# Substitutions in a minibinder against TusB

The target was the sulfurtransferase complex subunit TusB from Aliagarivorans.

Target sequence: MLHILRHGAGSQQFAECLSALSGDDLLLLIEDGVYASNGFNEQISELDQQQRLYVLSADLDARGLKNGIGQCLDFAGWVRLLESTPSNLTW

Starting binder sequence: SNLEELRFLLGMVAILIAMGMSAREARKEALRLARKEGVKLTKKKKKVVNKYAKKAAKKKISFDDAQDDVRKEADSYRDYIADDDDDDDDN

The predicted pose of the binder on its target:
């Protein structure tokens, strides 16, 4: 399953999303969620070490953020990620 | 395959609509990104993209609905797109 997270650390949606992740689920950070790629969250860092973390580059650029952890995707990469996963859920 | 390329194009449209773009903006941006990715933009594919952009915008498609909606929409054009070999619209 692909989880798409639009909210940063400290939000209820962030906490609920991370609690819902299972062993093979992938996480894509978009909108304000991209701040977590530049933050200090242990679970997010573990996902990146497992190559399960993705970040939308357009939202990093829009917020003036440098690349942090996670694999950066453009919109085409997002579409391909959706095509490769059986289901998705947005937070 | 032609169906896979169509699904990719419609996926681009759906995501852009869900982000808040108008049908016209989403169509233009999806075609631009698809060309950058090397997708062959035939007359048939462009017609389907235009129709879907209008449909997705009218029903205000969300991220959660996008994946299933795109699969269903692309499948409805399966026979129409199956032998698409119109290459008169390269650039």
């Amino acid at each position: 399953m692909l989880h798409i997270l639009r909210h940063g650390a400290g939000s209820q949606q962030f906490a609920e999303c991370l609690s819902a992740l299972s062993g093979d689920d992938l996480l894509l950070l978009i909108e304000d969620g991209v701040y977590a790629s530049n933050g200090f969250n242990e679970q997010i860092s573990e996902l990146d070490q497992q190559q399960r973390l993705y970040v939308l580059s357009a939202d990093l650029d829009a917020r003036g953020l440098k690349n942090g952890i996670g694999q950066c995707l453009d919109f085409a990469g997002w579409v391909r990620l959706l095509e490769s996963t059986p289901s998705n859920l947005t937070w | 395959s032609n169906l896979e390329e169509l699904r990719f194009l419609l996926g681009m449209v759906a995501i852009l609509i869900a982000m808040g773009m108008s049908a016209r903006e989403a169509r233009k941006e999806a075609l631009r990104l698809a060309r950058k990715e090397g997708v062959k933009l035939t007359k048939k594919k462009k017609k389907v993209v235009n129709k879907y952009a209008k449909k997705a915008a009218k029903k205000k498609i969300s991220f959660d609905d996008a994946q299933d909606d795109v699969r269903k929409e692309a499948d409805s054009y399966r026979d129409y797109i199956a032998d698409d070999d119109d290459d008169d619209d390269d650039n």

All structures and changes in binding described here came from prediction, not from measurement.

## Binder helix 1 and the polar side of helix 4

The first trial introduced L9I into the starting design, which served as the current lead, and the variant was predicted to match it as a binder. Neither leucine nor isoleucine at this helix 1 position made steady contact with the target, so rearranging the side chain's branching probably had little to act on. Leu9 was retained.

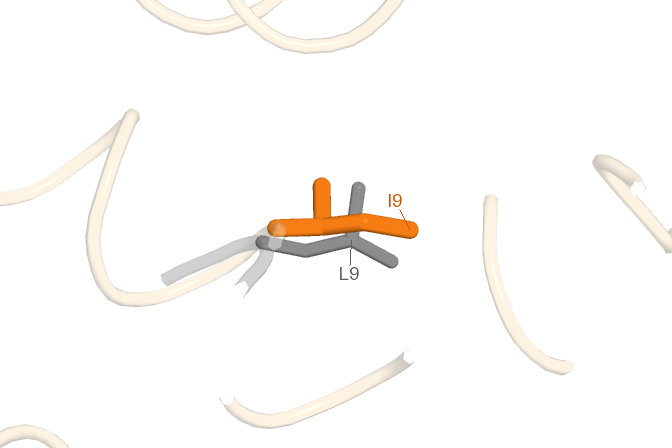
L9I, with no target residue near enough to draw; close-ups show the old side chain in gray, the new one in orange and target residues in blue. Only one of the repeated predictions is pictured each time, with dashes for its possible hydrogen bonds; a bond that most other predictions lack is treated as absent in the text.

In the second trial, the E4A form performed on a par with the current lead in the predictions. Binder Glu4, in helix 1, only grazed target Glu83, and alanine had no steady partner. Removing one acid from the vicinity of another can help, but these were apparently too loosely associated for it to matter. The substitution was not kept.

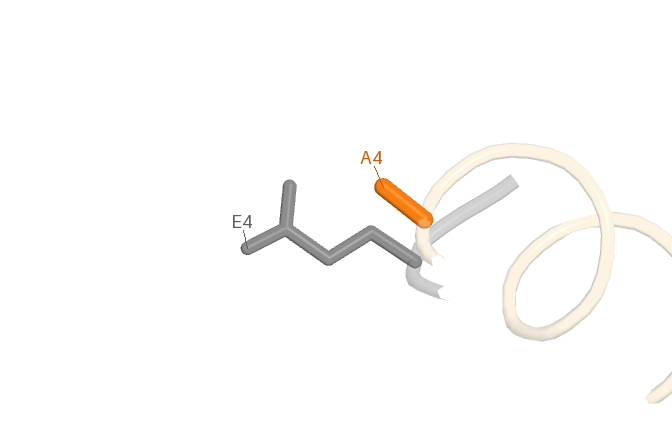
E4A, with no target residue close enough to be shown.

Introduced in the third trial, F8R was a predicted setback for binding. Binder Phe8, in helix 1, had rested against Ala76, Val79 and Arg80 of a target helix and formed a backbone hydrogen bond with target Glu83. The arginine variant could not be placed reliably. A positive charge was probably ill suited to a largely nonpolar patch bordered by Arg80, and Phe8 stayed.

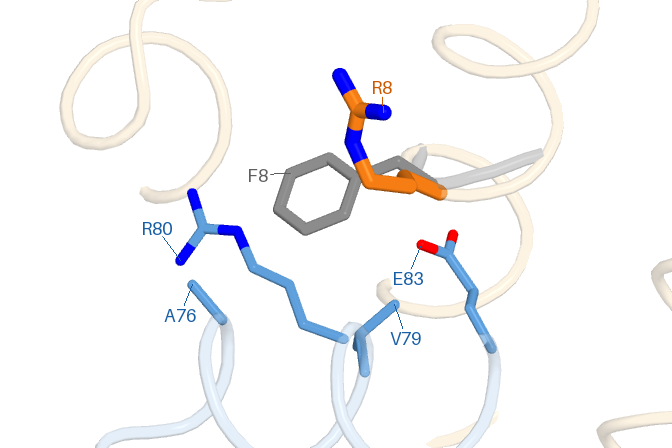
F8R laid onto the earlier design's pose, beside target Ala76, Val79, Arg80 and Glu83.

Q67E, in the fourth trial, was likely a setback according to the modelling. Binder Gln67, in helix 4, had hydrogen-bonded to target Asn88 and to the backbone of Leu82 and Thr85, while lying against Ser87. The glutamate variant gave no dependable model of the complex. Glutamine can donate hydrogen bonds to backbone carbonyls and charged glutamate cannot, which may explain the result. Gln67 was retained.

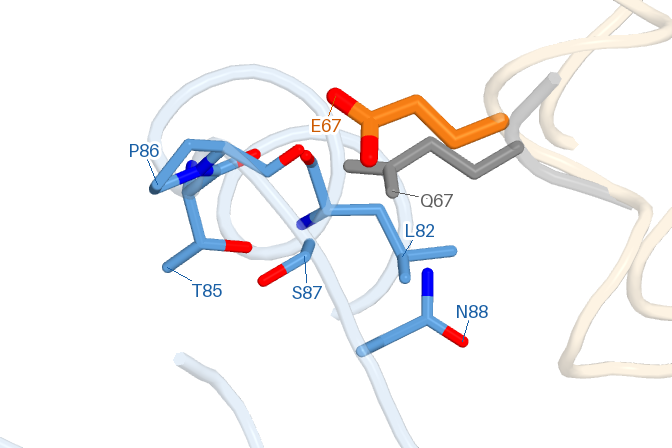
Q67E near target Leu82, Thr85, Pro86, Ser87 and Asn88.

In terms of predicted binding, the fifth trial's F8Y was a step backward from the current lead. Tyrosine added only a hydroxyl to the ring that had lain on target Ala76, Val79 and Arg80, yet the variant's placement became uncertain. The site may have lacked room for the longer side chain or, as with arginine, disfavored a polar tip. The substitution was discarded.

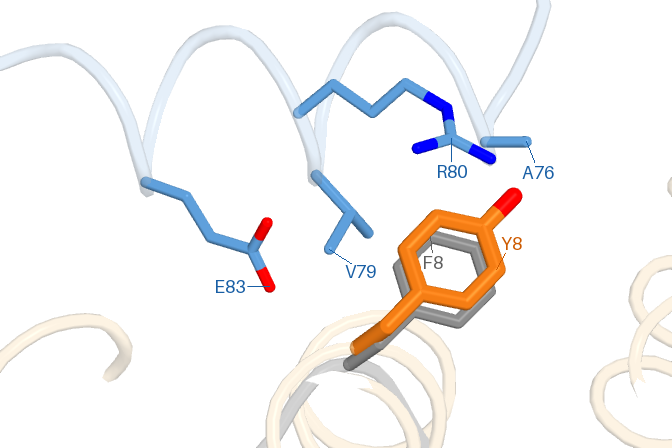
F8Y with target Ala76, Val79, Arg80 and Glu83.

With F8L in the sixth trial, the current lead was predicted to be outperformed as a binder. Leu8 kept the packing against target Ala76 and Val79 but gave up the contact with Arg80 and the backbone hydrogen bond to Glu83. Together, the variants at this position suggested that a compact, wholly nonpolar side chain fitted best and that the lost contacts were dispensable. F8L was carried forward.

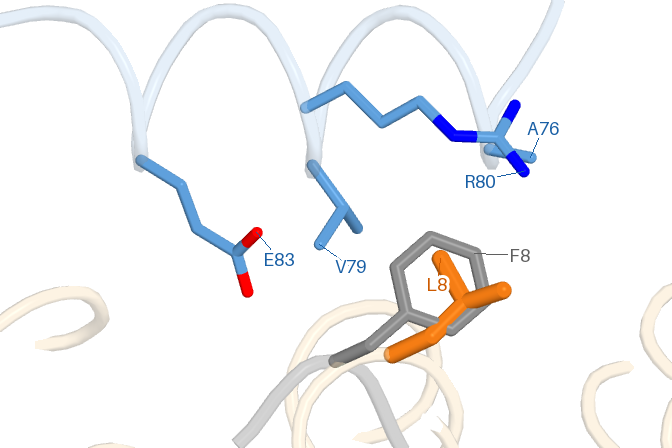
F8L beside target Ala76, Val79, Arg80 and Glu83.

## Around target Trp78 and Val79

In the seventh trial, the F63R form was predicted to perform far worse than the current lead. Binder Phe63, in helix 4, had packed against target Ile30, Trp78 and Thr90, drawn from a loop, a helix and a strand. No trustworthy binding arrangement emerged with arginine. Burying a charge among these mostly nonpolar groups was probably costly, and the substitution was rejected.

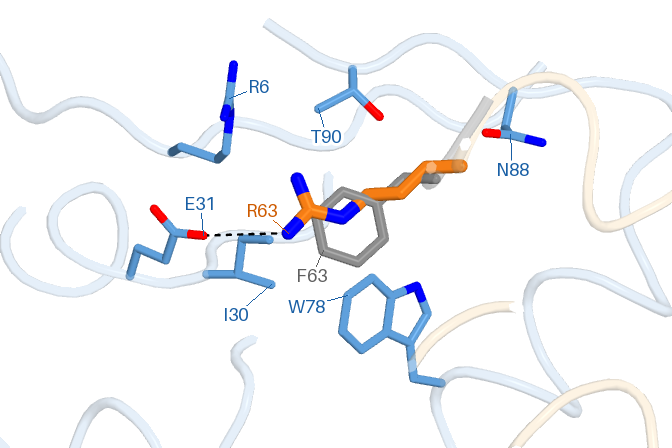
F63R among target Arg6, Ile30, Glu31, Trp78, Asn88 and Thr90.

I15G, introduced in the eighth trial, was a large setback for predicted binding. Binder Ile15, in helix 1, had sat against target Phe75, Trp78, Val79 and Leu82, a hydrophobic face of the target helix. The glycine variant could not be positioned with confidence. Losing the side chain presumably left that face uncovered, and glycine's flexibility may also have weakened the binder helix. Ile15 stayed.

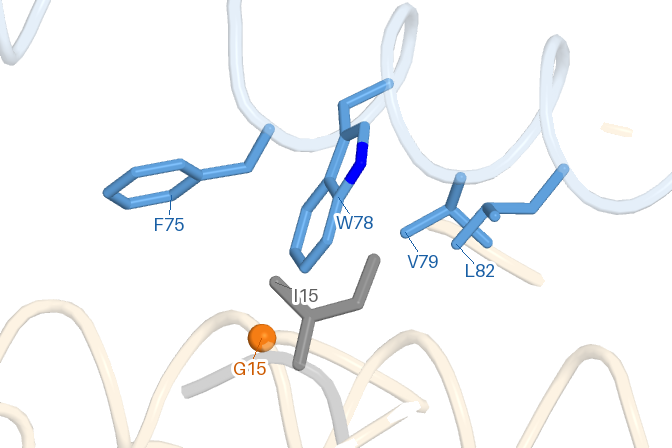
I15G opposite target Phe75, Trp78, Val79 and Leu82.

The ninth trial's G11L was, by prediction, likely a setback. Binder Gly11, in helix 1, only brushed target Val79, and with leucine there the complex was no longer reliably modelled. The glycine may have allowed the two helices to approach more closely than a bulky side chain would permit. It was retained.

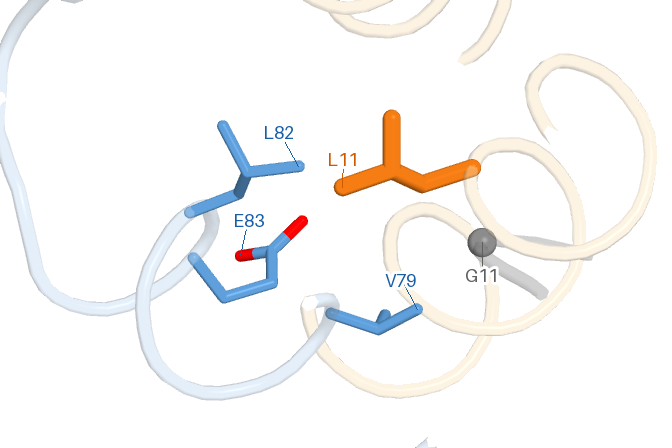
G11L facing target Val79, Leu82 and Glu83.

For computed binding, F63V in the tenth trial was an improvement over the current lead. Binder Val63 touched only target Trp78, whereas phenylalanine had also reached Ile30 and Thr90. Elsewhere, binder Met19 moved from target Phe75 to Ile30, Glu31 and Trp78, and binder Gln67 lost its hydrogen bond to target Asn88. The smaller side chain may have made room for Met19 while preserving the nonpolar character that arginine had disrupted. F63V was carried forward.

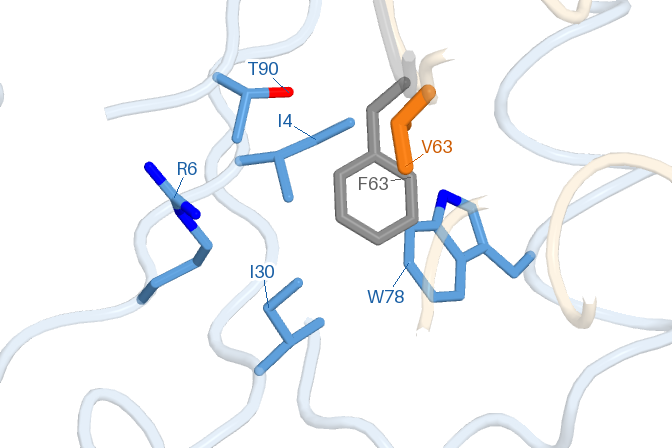
F63V with target Ile4, Arg6, Ile30, Trp78 and Thr90.

With I15L in the eleventh trial, the current lead was predicted to be outperformed by a wide margin. Binder Leu15 met the same target residues as isoleucine: Phe75, Trp78, Val79 and Leu82. Binder Met19 regained its contact with Phe75, while binder Leu33 lost its own. These modest changes did not explain the size of the gain. Leucine may have fitted the surface more closely, and it favors helices more than either isoleucine or glycine does. The substitution was adopted.

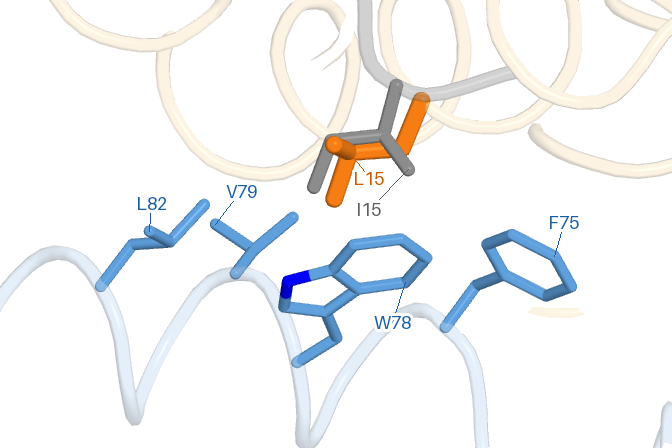
I15L against target Phe75, Trp78, Val79 and Leu82.

## The target strand and the interface margins

In the twelfth trial, the D64Q form performed better than the current lead in the predictions. Binder Asp64, in helix 4, had hydrogen-bonded to target Thr90, including its backbone. Gln64 bonded to the backbone of both Asn88 and Thr90 and lay against Leu89, while neighboring binder Val63 gained contacts with target Ile4 and Thr90. A longer, neutral amide, able both to donate and to accept hydrogen bonds, probably suited the exposed backbone of this strand. D64Q was carried forward.

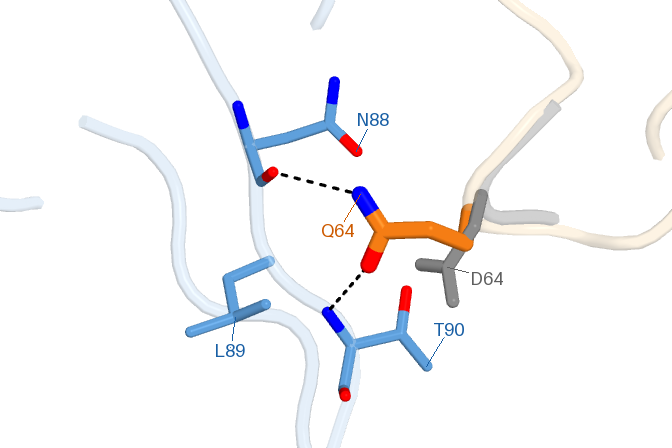
D64Q alongside target Asn88, Leu89 and Thr90.

Introduced in the thirteenth trial, G11I was a setback for modelled binding. Where glycine had only skimmed target Val79, binder Ile11 packed against Val79, Leu82 and Glu83. Binder Arg7 gained a salt bridge with Glu83, but binder Glu4 also came close to that acid. Binder Leu8 picked up target Arg80, yet it and Met12 both lost target Ala76, and binder Met19 lost target Ile30. Taken with G11L, this suggested that bulk here shifted helix 1 off its preferred seat, outweighing the new contacts. Gly11 stayed.

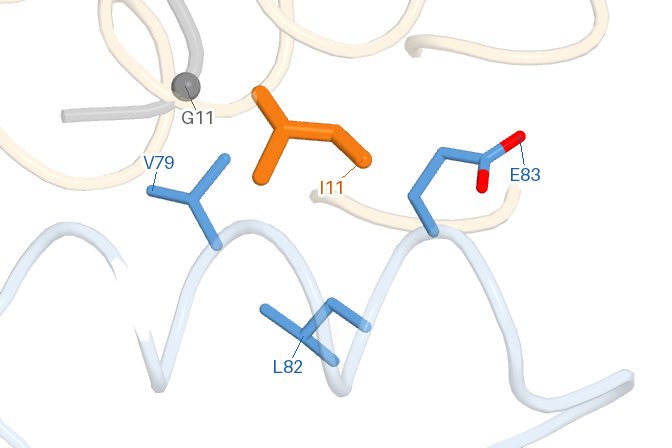
G11I against target Val79, Leu82 and Glu83.

E25A, in the fourteenth trial, was likely a wash for predicted binding. Neither glutamate nor alanine at this position in binder helix 2 engaged the target steadily. The contact between binder Val63 and target Thr90 disappeared without evident cost, and the current lead was unchanged.

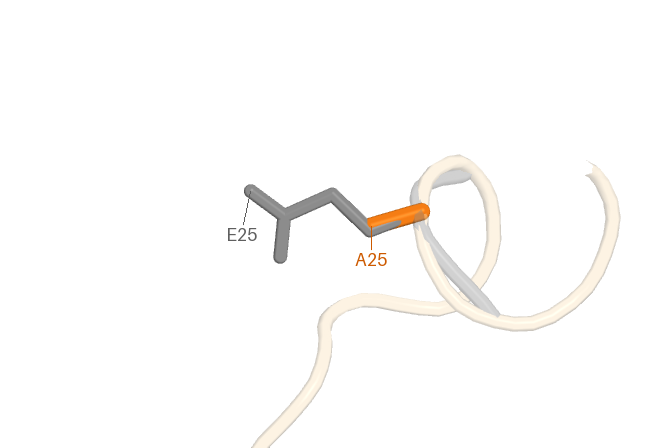
E25A, with no target residue within drawing distance.

In terms of predicted binding, the fifteenth trial's E37R was a large step backward from the current lead. Binder Glu37, in helix 2, had formed a salt bridge with target Arg80 and touched Ala76, despite lying near the like charge of Asp74. Arg37 kept the Ala76 contact and bridged to Asp74 instead. Binder Val63 again lost target Thr90, although that had appeared harmless with E25A. The pairing with Arg80 therefore seemed the more valuable one, and a positive charge near that residue may have added repulsion. Glu37 was retained.

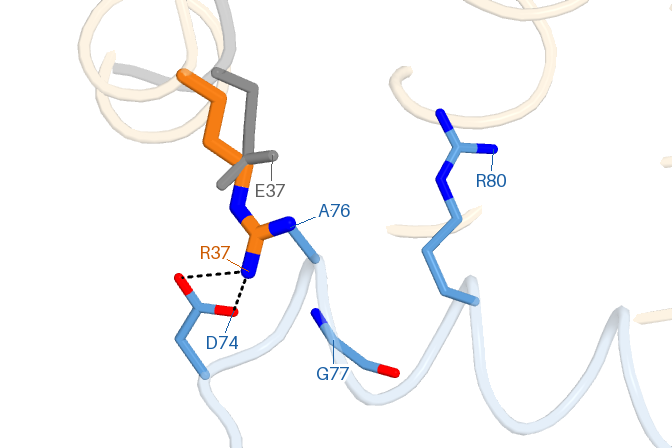
E37R near target Asp74, Ala76, Gly77 and Arg80.

With K72R in the sixteenth trial, the current lead was predicted to be matched as a binder. The substitution preserved the positive charge at a position in binder helix 4 where neither side chain had a lasting contact with the target. It was not kept.

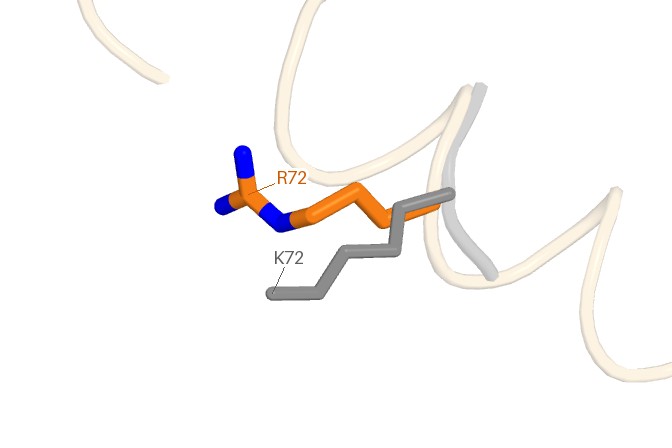
K72R, with no target residue near enough to appear.

## The resulting complex

The best design overall combined F8L, I15L, F63V and D64Q. It was predicted to bind far better than the starting design, and its interface was modelled with confidence.

Final binder sequence: SNLEELRLLLGMVALLIAMGMSAREARKEALRLARKEGVKLTKKKKKVVNKYAKKAAKKKISVQDAQDDVRKEADSYRDYIADDDDDDDDN

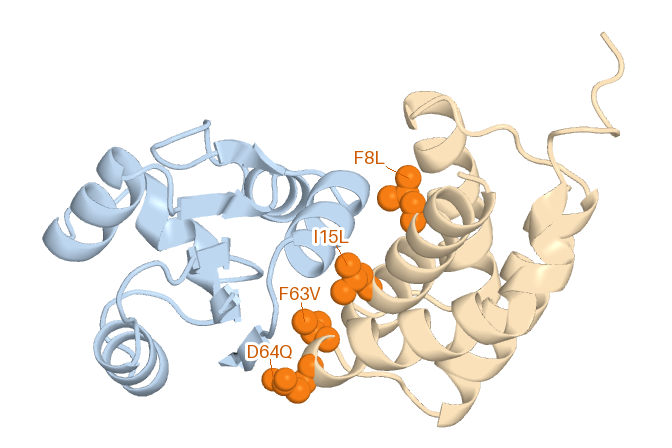
The whole final complex, with the target in pale blue, the binder in pale orange and side chains that differ from the start as orange spheres.

## What the predictions favored against TusB

The core of the modelled interface was the target's hydrophobic helical face, formed by Phe75, Ala76, Trp78, Val79 and Leu82. The predictions favored covering it with aliphatic side chains of moderate size: leucine at binder positions 8 and 15, and valine at 63, which also reached target Ile4 and Thr90. Binder Met12, Leu16 and Met19 completed the packing around Phe75 but were never varied.

At the margins, the predictions favored glutamine at binder positions 64 and 67, where neutral amides could bond to the target backbone at Asn88, Thr90 and Leu82. They also favored glutamate at binder position 37, paired with target Arg80.

The changes to avoid were arginine at binder positions 8, 37 or 63, tyrosine at 8, glycine at 15, glutamate at 67, and bulky replacements for Gly11. Substitutions at positions with little or no target contact on either side of the change (4, 9, 25 and 72) left predicted binding about the same. Overall, the predictions appeared to reward a close, chemically matched fit more than added bulk or extra contacts.